# Fitting a minibinder to serine acetyltransferase

The target is serine acetyltransferase from Staphylococcus aureus, an enzyme of cysteine biosynthesis. The site lies on helices near the start of the chain shown, where nonpolar side chains sit among polar and positively charged ones.

Target sequence: MLKRMRDDIKMVFEQDPAARSTLEVITTYAGLHAVWSHLIAHKLYNQKKYVAARAISQISRFFTGIEIHPGAKIGKRLFIDHGMGVVIGETCTIGDNVTIYQGVTLGGTGKERGKRHPDIGDNVLIAAGAKVLGNIKINSNVNIGANSVVLQSVPSYSTVVGIPGHIVKQDGVRVGKTFDHRHLPDPIYEQIKHLERQLEKTRNGEIQDDYII

The binder is a 65-residue minibinder that meets this site with helices 1 and 2.

Starting sequence: SPDEEADADAAFMKEIVRQLFRMLAASGSRANSRFLAFLIAMLQLFFEFDAEDQIPLRAERRRQQ

Co-folded model of the target and the binder:
């Protein structure tokens, strides 16, 4: 456990140029307080000391603004930046070198029992306010844009934005400059299709503009 | 070695806890005192669980001599 703490402090110095001393990092980084409190709570949870585990998690939430359920499994070098309003559910798994900003939710979509929260791979960035919901997989090397709502699994090396979330970059290549209509509600999708047909007609000179002179 | 690294980590955390106790003693704010008490309690629990984890590991390494 203390080796983990040393490694986490090193990670903060590597990621935040404003970090000036070890005492500053230990006393002022709420993301570290939440993660370290969670490792204690998770150990108690694995010992089946559920009330004690939840109590520690709630005390940590009070001081940090970050709620990590004691059942969550967290990999190495989790960096929670700013952190206020982060929620991480009981059945979440988080890999190594993940960055989470304020207001992110890793949660469920219903009242399911058992595995109901997302699995996050390695080297994932989840920007401010994003919601990743359900028993889905966010594969390694994914970036999730601020305030996105992600309801489907995401392949490796992708960038996802929007409500609902859709891939805009894959393997370093921009995927479509245009709107991804397959992720829209049906009425909006039909309106977009209609507009596309009208634009194609105008481009081809097929519309009544010729008669207007 | 693993034992030397673990002892160094423990000594480091004991020093940090000492510095936090000094900051708590100098604190004139109830909010700061409550926050420092939280940090100290968390670090002390971390140290206790780490010491518990080291007992079996040290015994195992001694048997390998």
């Amino acid at each position: 456990m203390l080796k983990r703490m040393r490694d986490d402090i090193k990670m903060v110095f590597e990621q935040d140029p404003a970090a000036r001393s070890t005492l500053e990092v230990i006393t002022t980084y709420a993301g570290l307080h939440a993660v370290w409190s969670h490792l204690i709570a998770h150990k108690l949870y694995n010992q089946k000391k559920y009330v004690a585990a939840r109590a520690i998690s709630q005390i940590s939430r009070f001081f940090t603004g970050i709620e990590i359920h004691p059942g969550a499994k967290i990999g190495k070098r989790l960096f929670i930046d700013h952190g206020m309003g982060v929620v991480i559910g009981e059945t979440c798994t988080i890999g190594d070198n993940v960055t989470i900003y304020q207001g992110v939710t890793l949660g469920g979509t219903g009242k399911e029992r058992g595995k109901r929260h997302p699995d996050i791979g390695d080297n994932v960035l989840i920007a401010a306010g994003a919601k990743v919901l359900g028993n889905i997989k966010i594969n390694s090397n994914v970036n999730i844009g601020a305030n996105s709502v992600v309801l489907q699994s995401v392949p490796s090396y992708s960038t996802v934005v929007g409500i609902p979330g859709h891939i805009v970059k894959q393997d370093g290549v921009r995927v479509g400059k245009t709107f991804d209509h397959r992720h829209l509600p049906d009425p909006i999708y039909e309106q977009i299709k209609h507009l596309e047909r009208q634009l194609e007609k105008t481009r081809n000179g097929e519309i009544q503009d010729d008669y207007i002179i | 070695s693993p034992d030397e690294e673990a002892d160094a980590d423990a000594a480091f955390m004991k020093e940090i806890v000492r510095q936090l106790f000094r900051m708590l003693a100098a604190s004139g704010s109830r909010a700061n005192s409550r926050f420092l008490a939280f940090l100290i309690a968390m670090l002390q629990l971390f140290f206790e669980f780490d010491a518990e984890d080291q007992i079996p590991l040290r015994a195992e390494r001694r048997r390998q001599q």

All structures and outcomes here are computed rather than measured, so every statement about binding is a prediction from a modelled interface. Each design is made from the best design so far and compared with it. Edits always refer to binder residues.

## Helix 1 and its partners on helix 2

The first design carries D9Q, which is predicted to impair binding. On helix 1, binder D9 lies against target L2 and forms a salt bridge with target R6. Glutamine is longer and uncharged, so losing the charge pair is a plausible cause, although the variant cannot be placed reliably on the target. Aspartate stays.

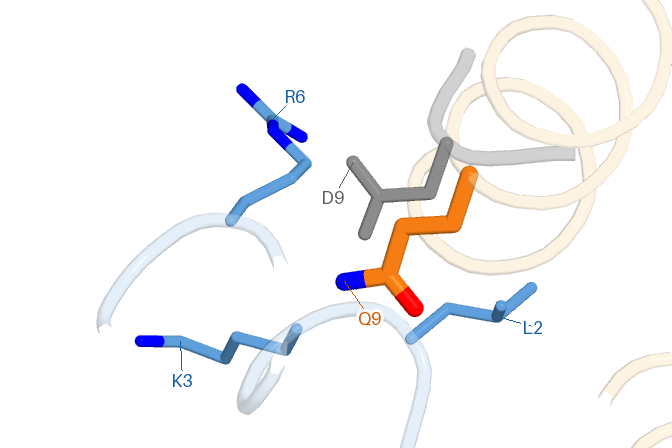
D9Q beside target L2, K3 and R6, with the old side chain in gray, the new one in orange and target residues in blue. The close-ups each come from a single predicted structure, whose polar contacts are dashed; some don't hold up in repeat predictions, and the text doesn't count them.

Combining D9M with F49I is computed to be strongly unfavorable. Methionine removes the charge facing target R6, while isoleucine replaces a helix 2 ring that rests on target M1, I40, K43 and L44. The modelled complex is too uncertain to show new contacts, and the cost cannot be divided between the edits. Neither is kept.

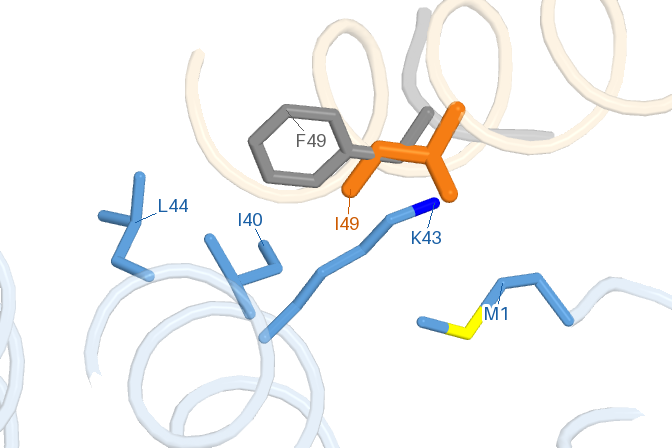
F49I with target M1, I40, K43 and L44.

The pair I16V and F35I is predicted to impair binding severely. Binder I16, on helix 1, touches target I26, and binder F35, on helix 2, meets target H33 and F63. Both replacements are smaller and may leave gaps, but there is no dependable pose in which to check this. Both are dropped.

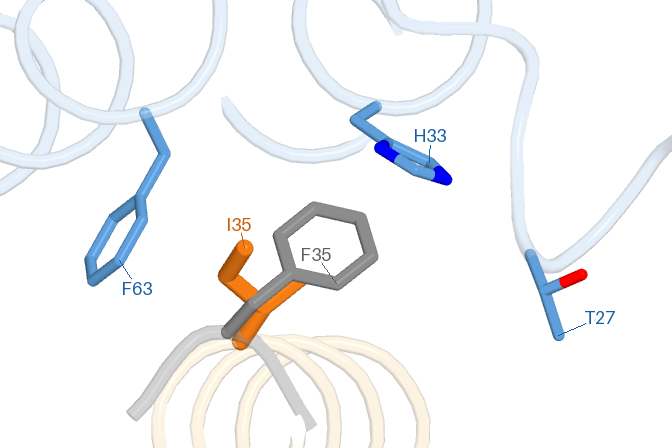
F35I near target T27, H33 and F63.

The next design carries M13F and is predicted to improve binding. On helix 1, the methionine contacts target L2 and M5. Phenylalanine keeps these partners and also reaches target I9, suggesting that a broad, rigid ring fills this nonpolar patch better than a flexible chain. This becomes the best design so far.

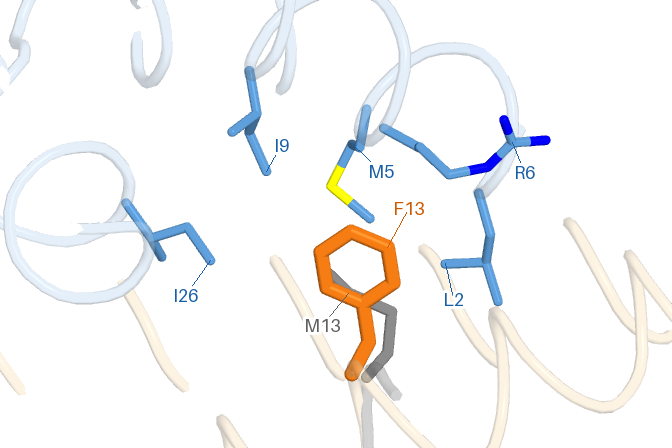
M13F among target L2, M5, R6, I9 and I26.

On that background, D9N is computed to be unfavorable. Asparagine still lies against target R6, but a hydrogen bond replaces the salt bridge, and contact with target L2 is lost. Because asparagine is almost the same size as aspartate, the result points toward charge as the useful property, in agreement with D9Q. Binder D9 is retained.

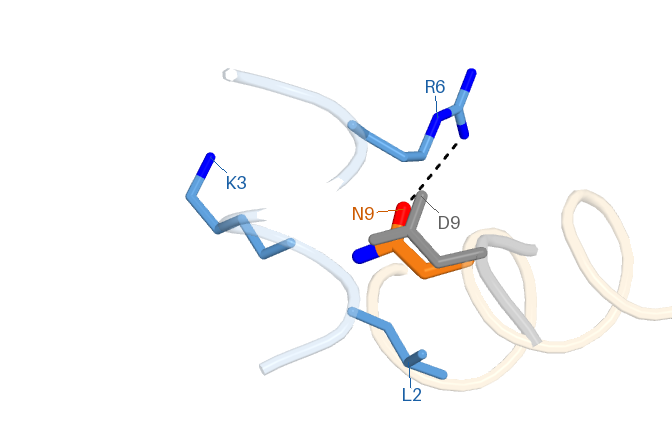
D9N alongside target L2, K3 and R6.

## Helix 2 and the surface around target W36

With D50F, the design is predicted to bind less well. Binder D50 touches target L2 and hydrogen bonds to the backbone of target M1 and L2. Phenylalanine instead settles against target M1, L39, I40 and K43, and a salt bridge appears between binder E5 and target R6. These gains apparently do not repay the lost backbone bonds, so the edit is set aside.

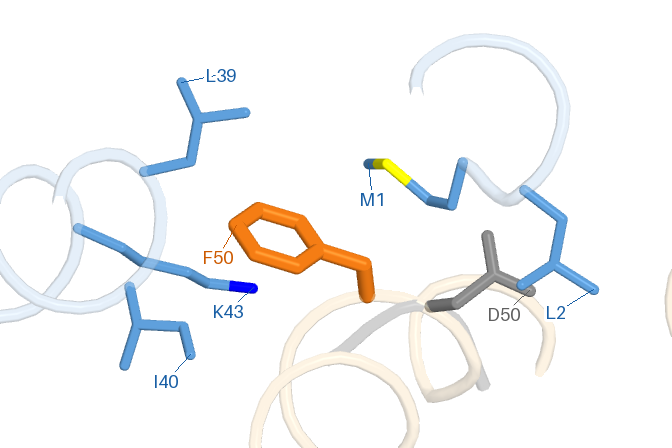
D50F with target M1, L2, L39, I40 and K43.

M42L is computed to be unfavorable. In the middle of the helix 2 face, binder M42 spans target H33, W36 and S37. Leucine keeps the latter two but misses the histidine. Both side chains are nonpolar, so the advantage probably lies in the longer, unbranched reach of methionine, which stays.

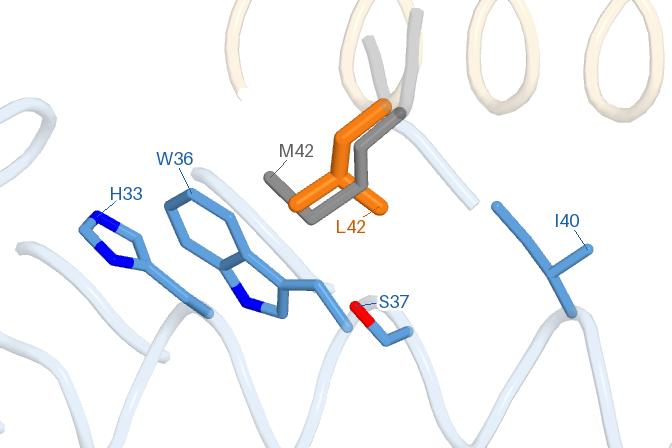
M42L against target H33, W36, S37 and I40.

Together, D9W and D50W are predicted to impair binding greatly. Bulky, neutral rings replace the aspartates that engage target R6 and the backbone of target M1 and L2. No trustworthy arrangement of the complex emerges, though the outcome agrees with the single edits at both positions. The pair is discarded.

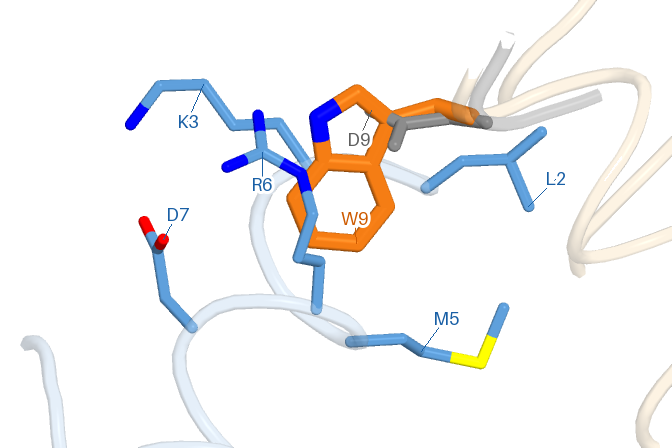
D9W, laid onto the earlier design's pose, with target L2, K3, M5, R6 and D7.

The edit F46L is predicted to improve binding greatly. Binder F46 contacts target M1, L2, M5, W36, L39 and I40, and leucine keeps all but M1 and L2. Meanwhile, binder L43 shifts from target M5 to W36, and binder F12 gains target I26. The smaller side chain may let both helices seat more comfortably, which shows why touching more residues need not mean a better fit. F46L is carried forward with M13F.

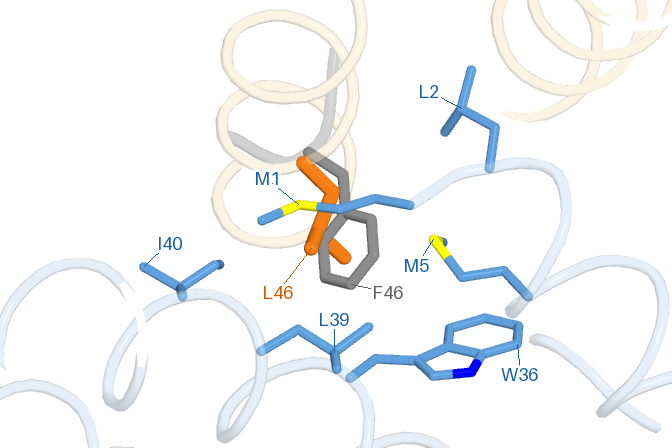
F46L among target M1, L2, M5, W36, L39 and I40.

A design with F47I and D53E is computed to be favorable. Isoleucine at binder position 47 touches target L2, as phenylalanine does. At binder position 53, the longer glutamate trades a salt bridge with target K43 for a hydrogen bond to the backbone of target M1. Either edit could be responsible, and both enter the best design so far.

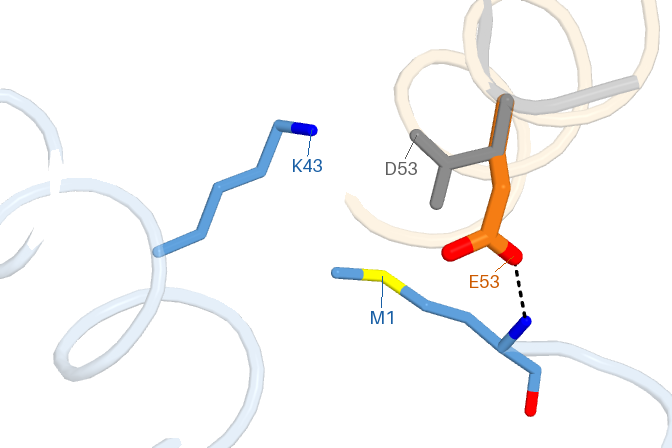
D53E near target M1 and K43.

## Across the nonpolar face

F12W with F35S is predicted to impair binding. Tryptophan keeps the contacts of binder F12 with target T22 and I26 and adds target I9. Serine, however, only grazes target F63, whereas binder F35 covers target T27, H33 and F63. Losing that ring is a likely cause, although the pair does not isolate it. Both phenylalanines stay.

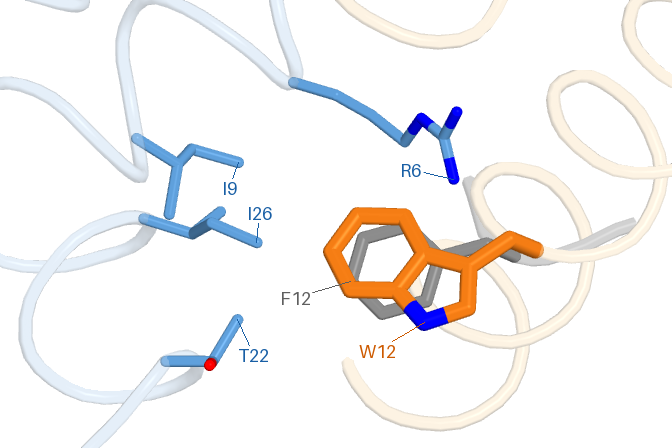
F12W with target R6, I9, T22 and I26.

Pairing E5L with L46Y is computed to be highly unfavorable. Binder E5 only brushes target R6, and leucine there finds no lasting partner. Tyrosine at binder position 46 reaches target M1 and L2, loses target L39 and hydrogen bonds to the backbone of target W36. The shifts of binder F12 and L43 that accompany F46L are reversed, suggesting again that a ring at position 46 hinders seating, though E5L may contribute. Neither edit is kept.

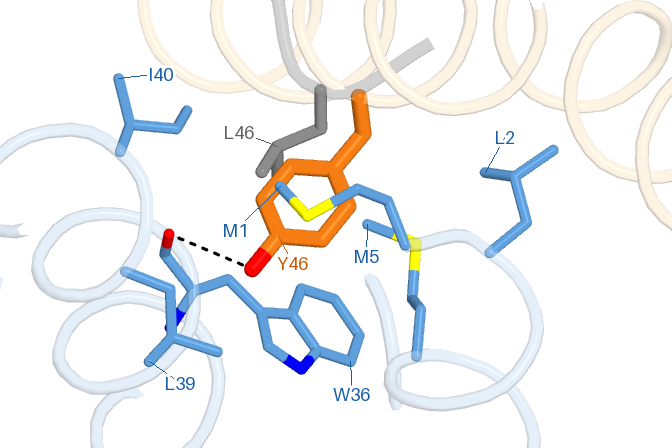
L46Y among target M1, L2, M5, W36, L39 and I40.

The single edit L39S is predicted to impair binding. Binder L39, on helix 2, rests against target T27 and H33, while serine scarcely reaches the histidine. A small polar group probably leaves this surface poorly covered, despite new contacts by binder F12 and F13 elsewhere. Leucine is retained.

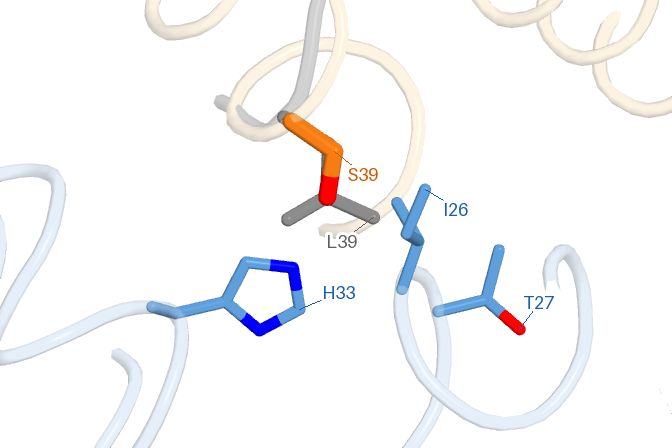
Binder edit L39S beside target I26, T27 and H33.

For D9E with M42Y, the computed effect is strongly unfavorable. Glutamate preserves the salt bridge to target R6 and adds contacts with target L2 and K3. Tyrosine hydrogen bonds to target H33 and S37 but gives up the methionine's packing across target H33, W36 and S37. Given M42L, that lost packing is the likelier cause, though the edits are not tested separately. Both are dropped.

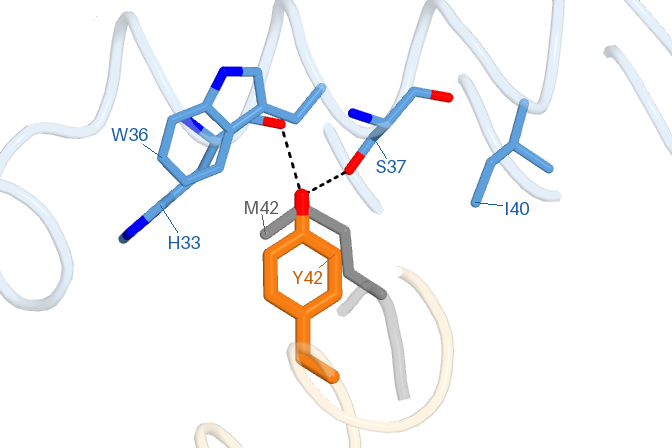
M42Y against target H33, W36, S37 and I40.

## The rim around target M1 and L2

F49K is predicted to leave binding about the same. Lysine keeps the contacts of binder F49 with target M1 and K43 but loses target I40, while binder E53 gains a salt bridge to target K43. A ring seems dispensable here, perhaps because the carbon chain of lysine supplies some packing. With no clear gain, phenylalanine stays.

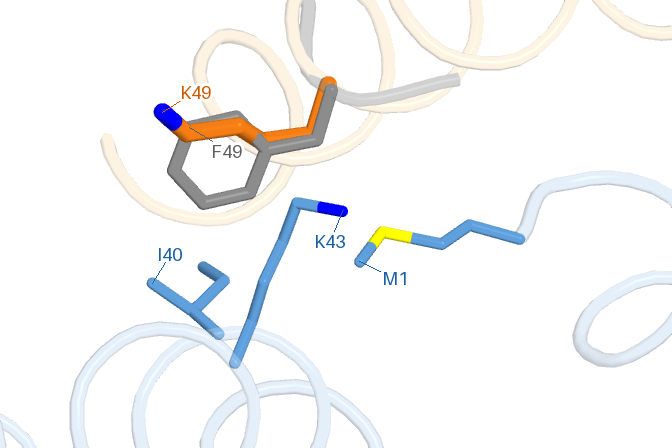
F49K with target M1, I40 and K43.

The combination of D50T and E53L is computed to be unfavorable. Threonine still touches target L2 but lacks the aspartate's hydrogen bonds to the target backbone. Leucine loses the glutamate's bond to target M1 and makes no stable contact. As with D50F, the backbone bonds appear to matter, and both acids are kept.

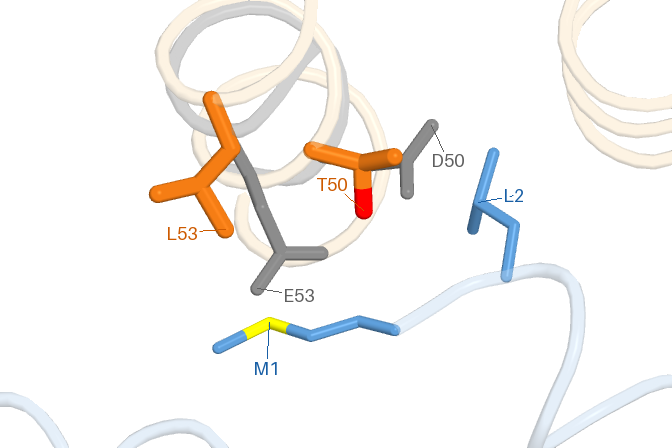
D50T and E53L near target M1 and L2.

A10V is computed to be roughly neutral. On helix 1, binder A10 hardly reaches target L2, whereas valine sits against it. The added contact brings no evident benefit, for reasons the contacts do not reveal, and alanine stays.

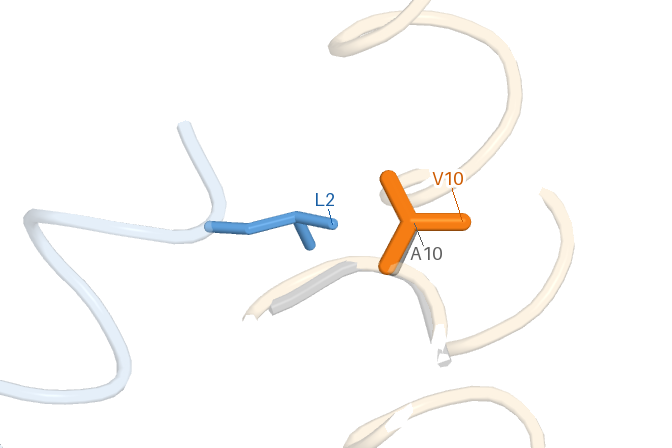
A10V beside target L2.

## The whole interface

The best design overall carries M13F, F46L, F47I and D53E. It is predicted to bind far better than the start, and its interface is modelled with confidence.

Final sequence: SPDEEADADAAFFKEIVRQLFRMLAASGSRANSRFLAFLIAMLQLLIEFDAEEQIPLRAERRRQQ

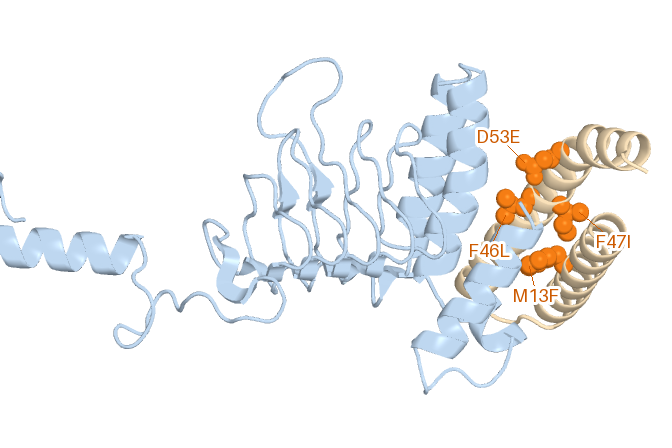
The whole final complex, with the target in pale blue, the binder in pale orange and side chains that differ from the start as orange spheres.

Against this target, the predictions favor a closely fitted nonpolar face. On helix 1, that means phenylalanine at position 13 against target L2, M5 and I9, with binder F12 and I16 covering target I26. On helix 2, binder F35, F38 and L39 gather around target H33, a flexible methionine at position 42 spans target H33 to S37, and leucine at position 46 fits against target M5, W36, L39 and I40.

They also favor acidic side chains at the edges: binder D9 facing target R6, and binder D50 bonding to the backbone of target M1 and L2. Binder I47 and E53 are supported only as a pair, while position 10 tolerates valine and position 49 tolerates lysine. The changes to avoid, by these predictions, are removing the acids at binder positions 9 and 50, placing an aromatic ring at 46, replacing methionine at 42 with leucine or probably tyrosine, and shrinking the nonpolar side chain at 39 or, less certainly, at 35.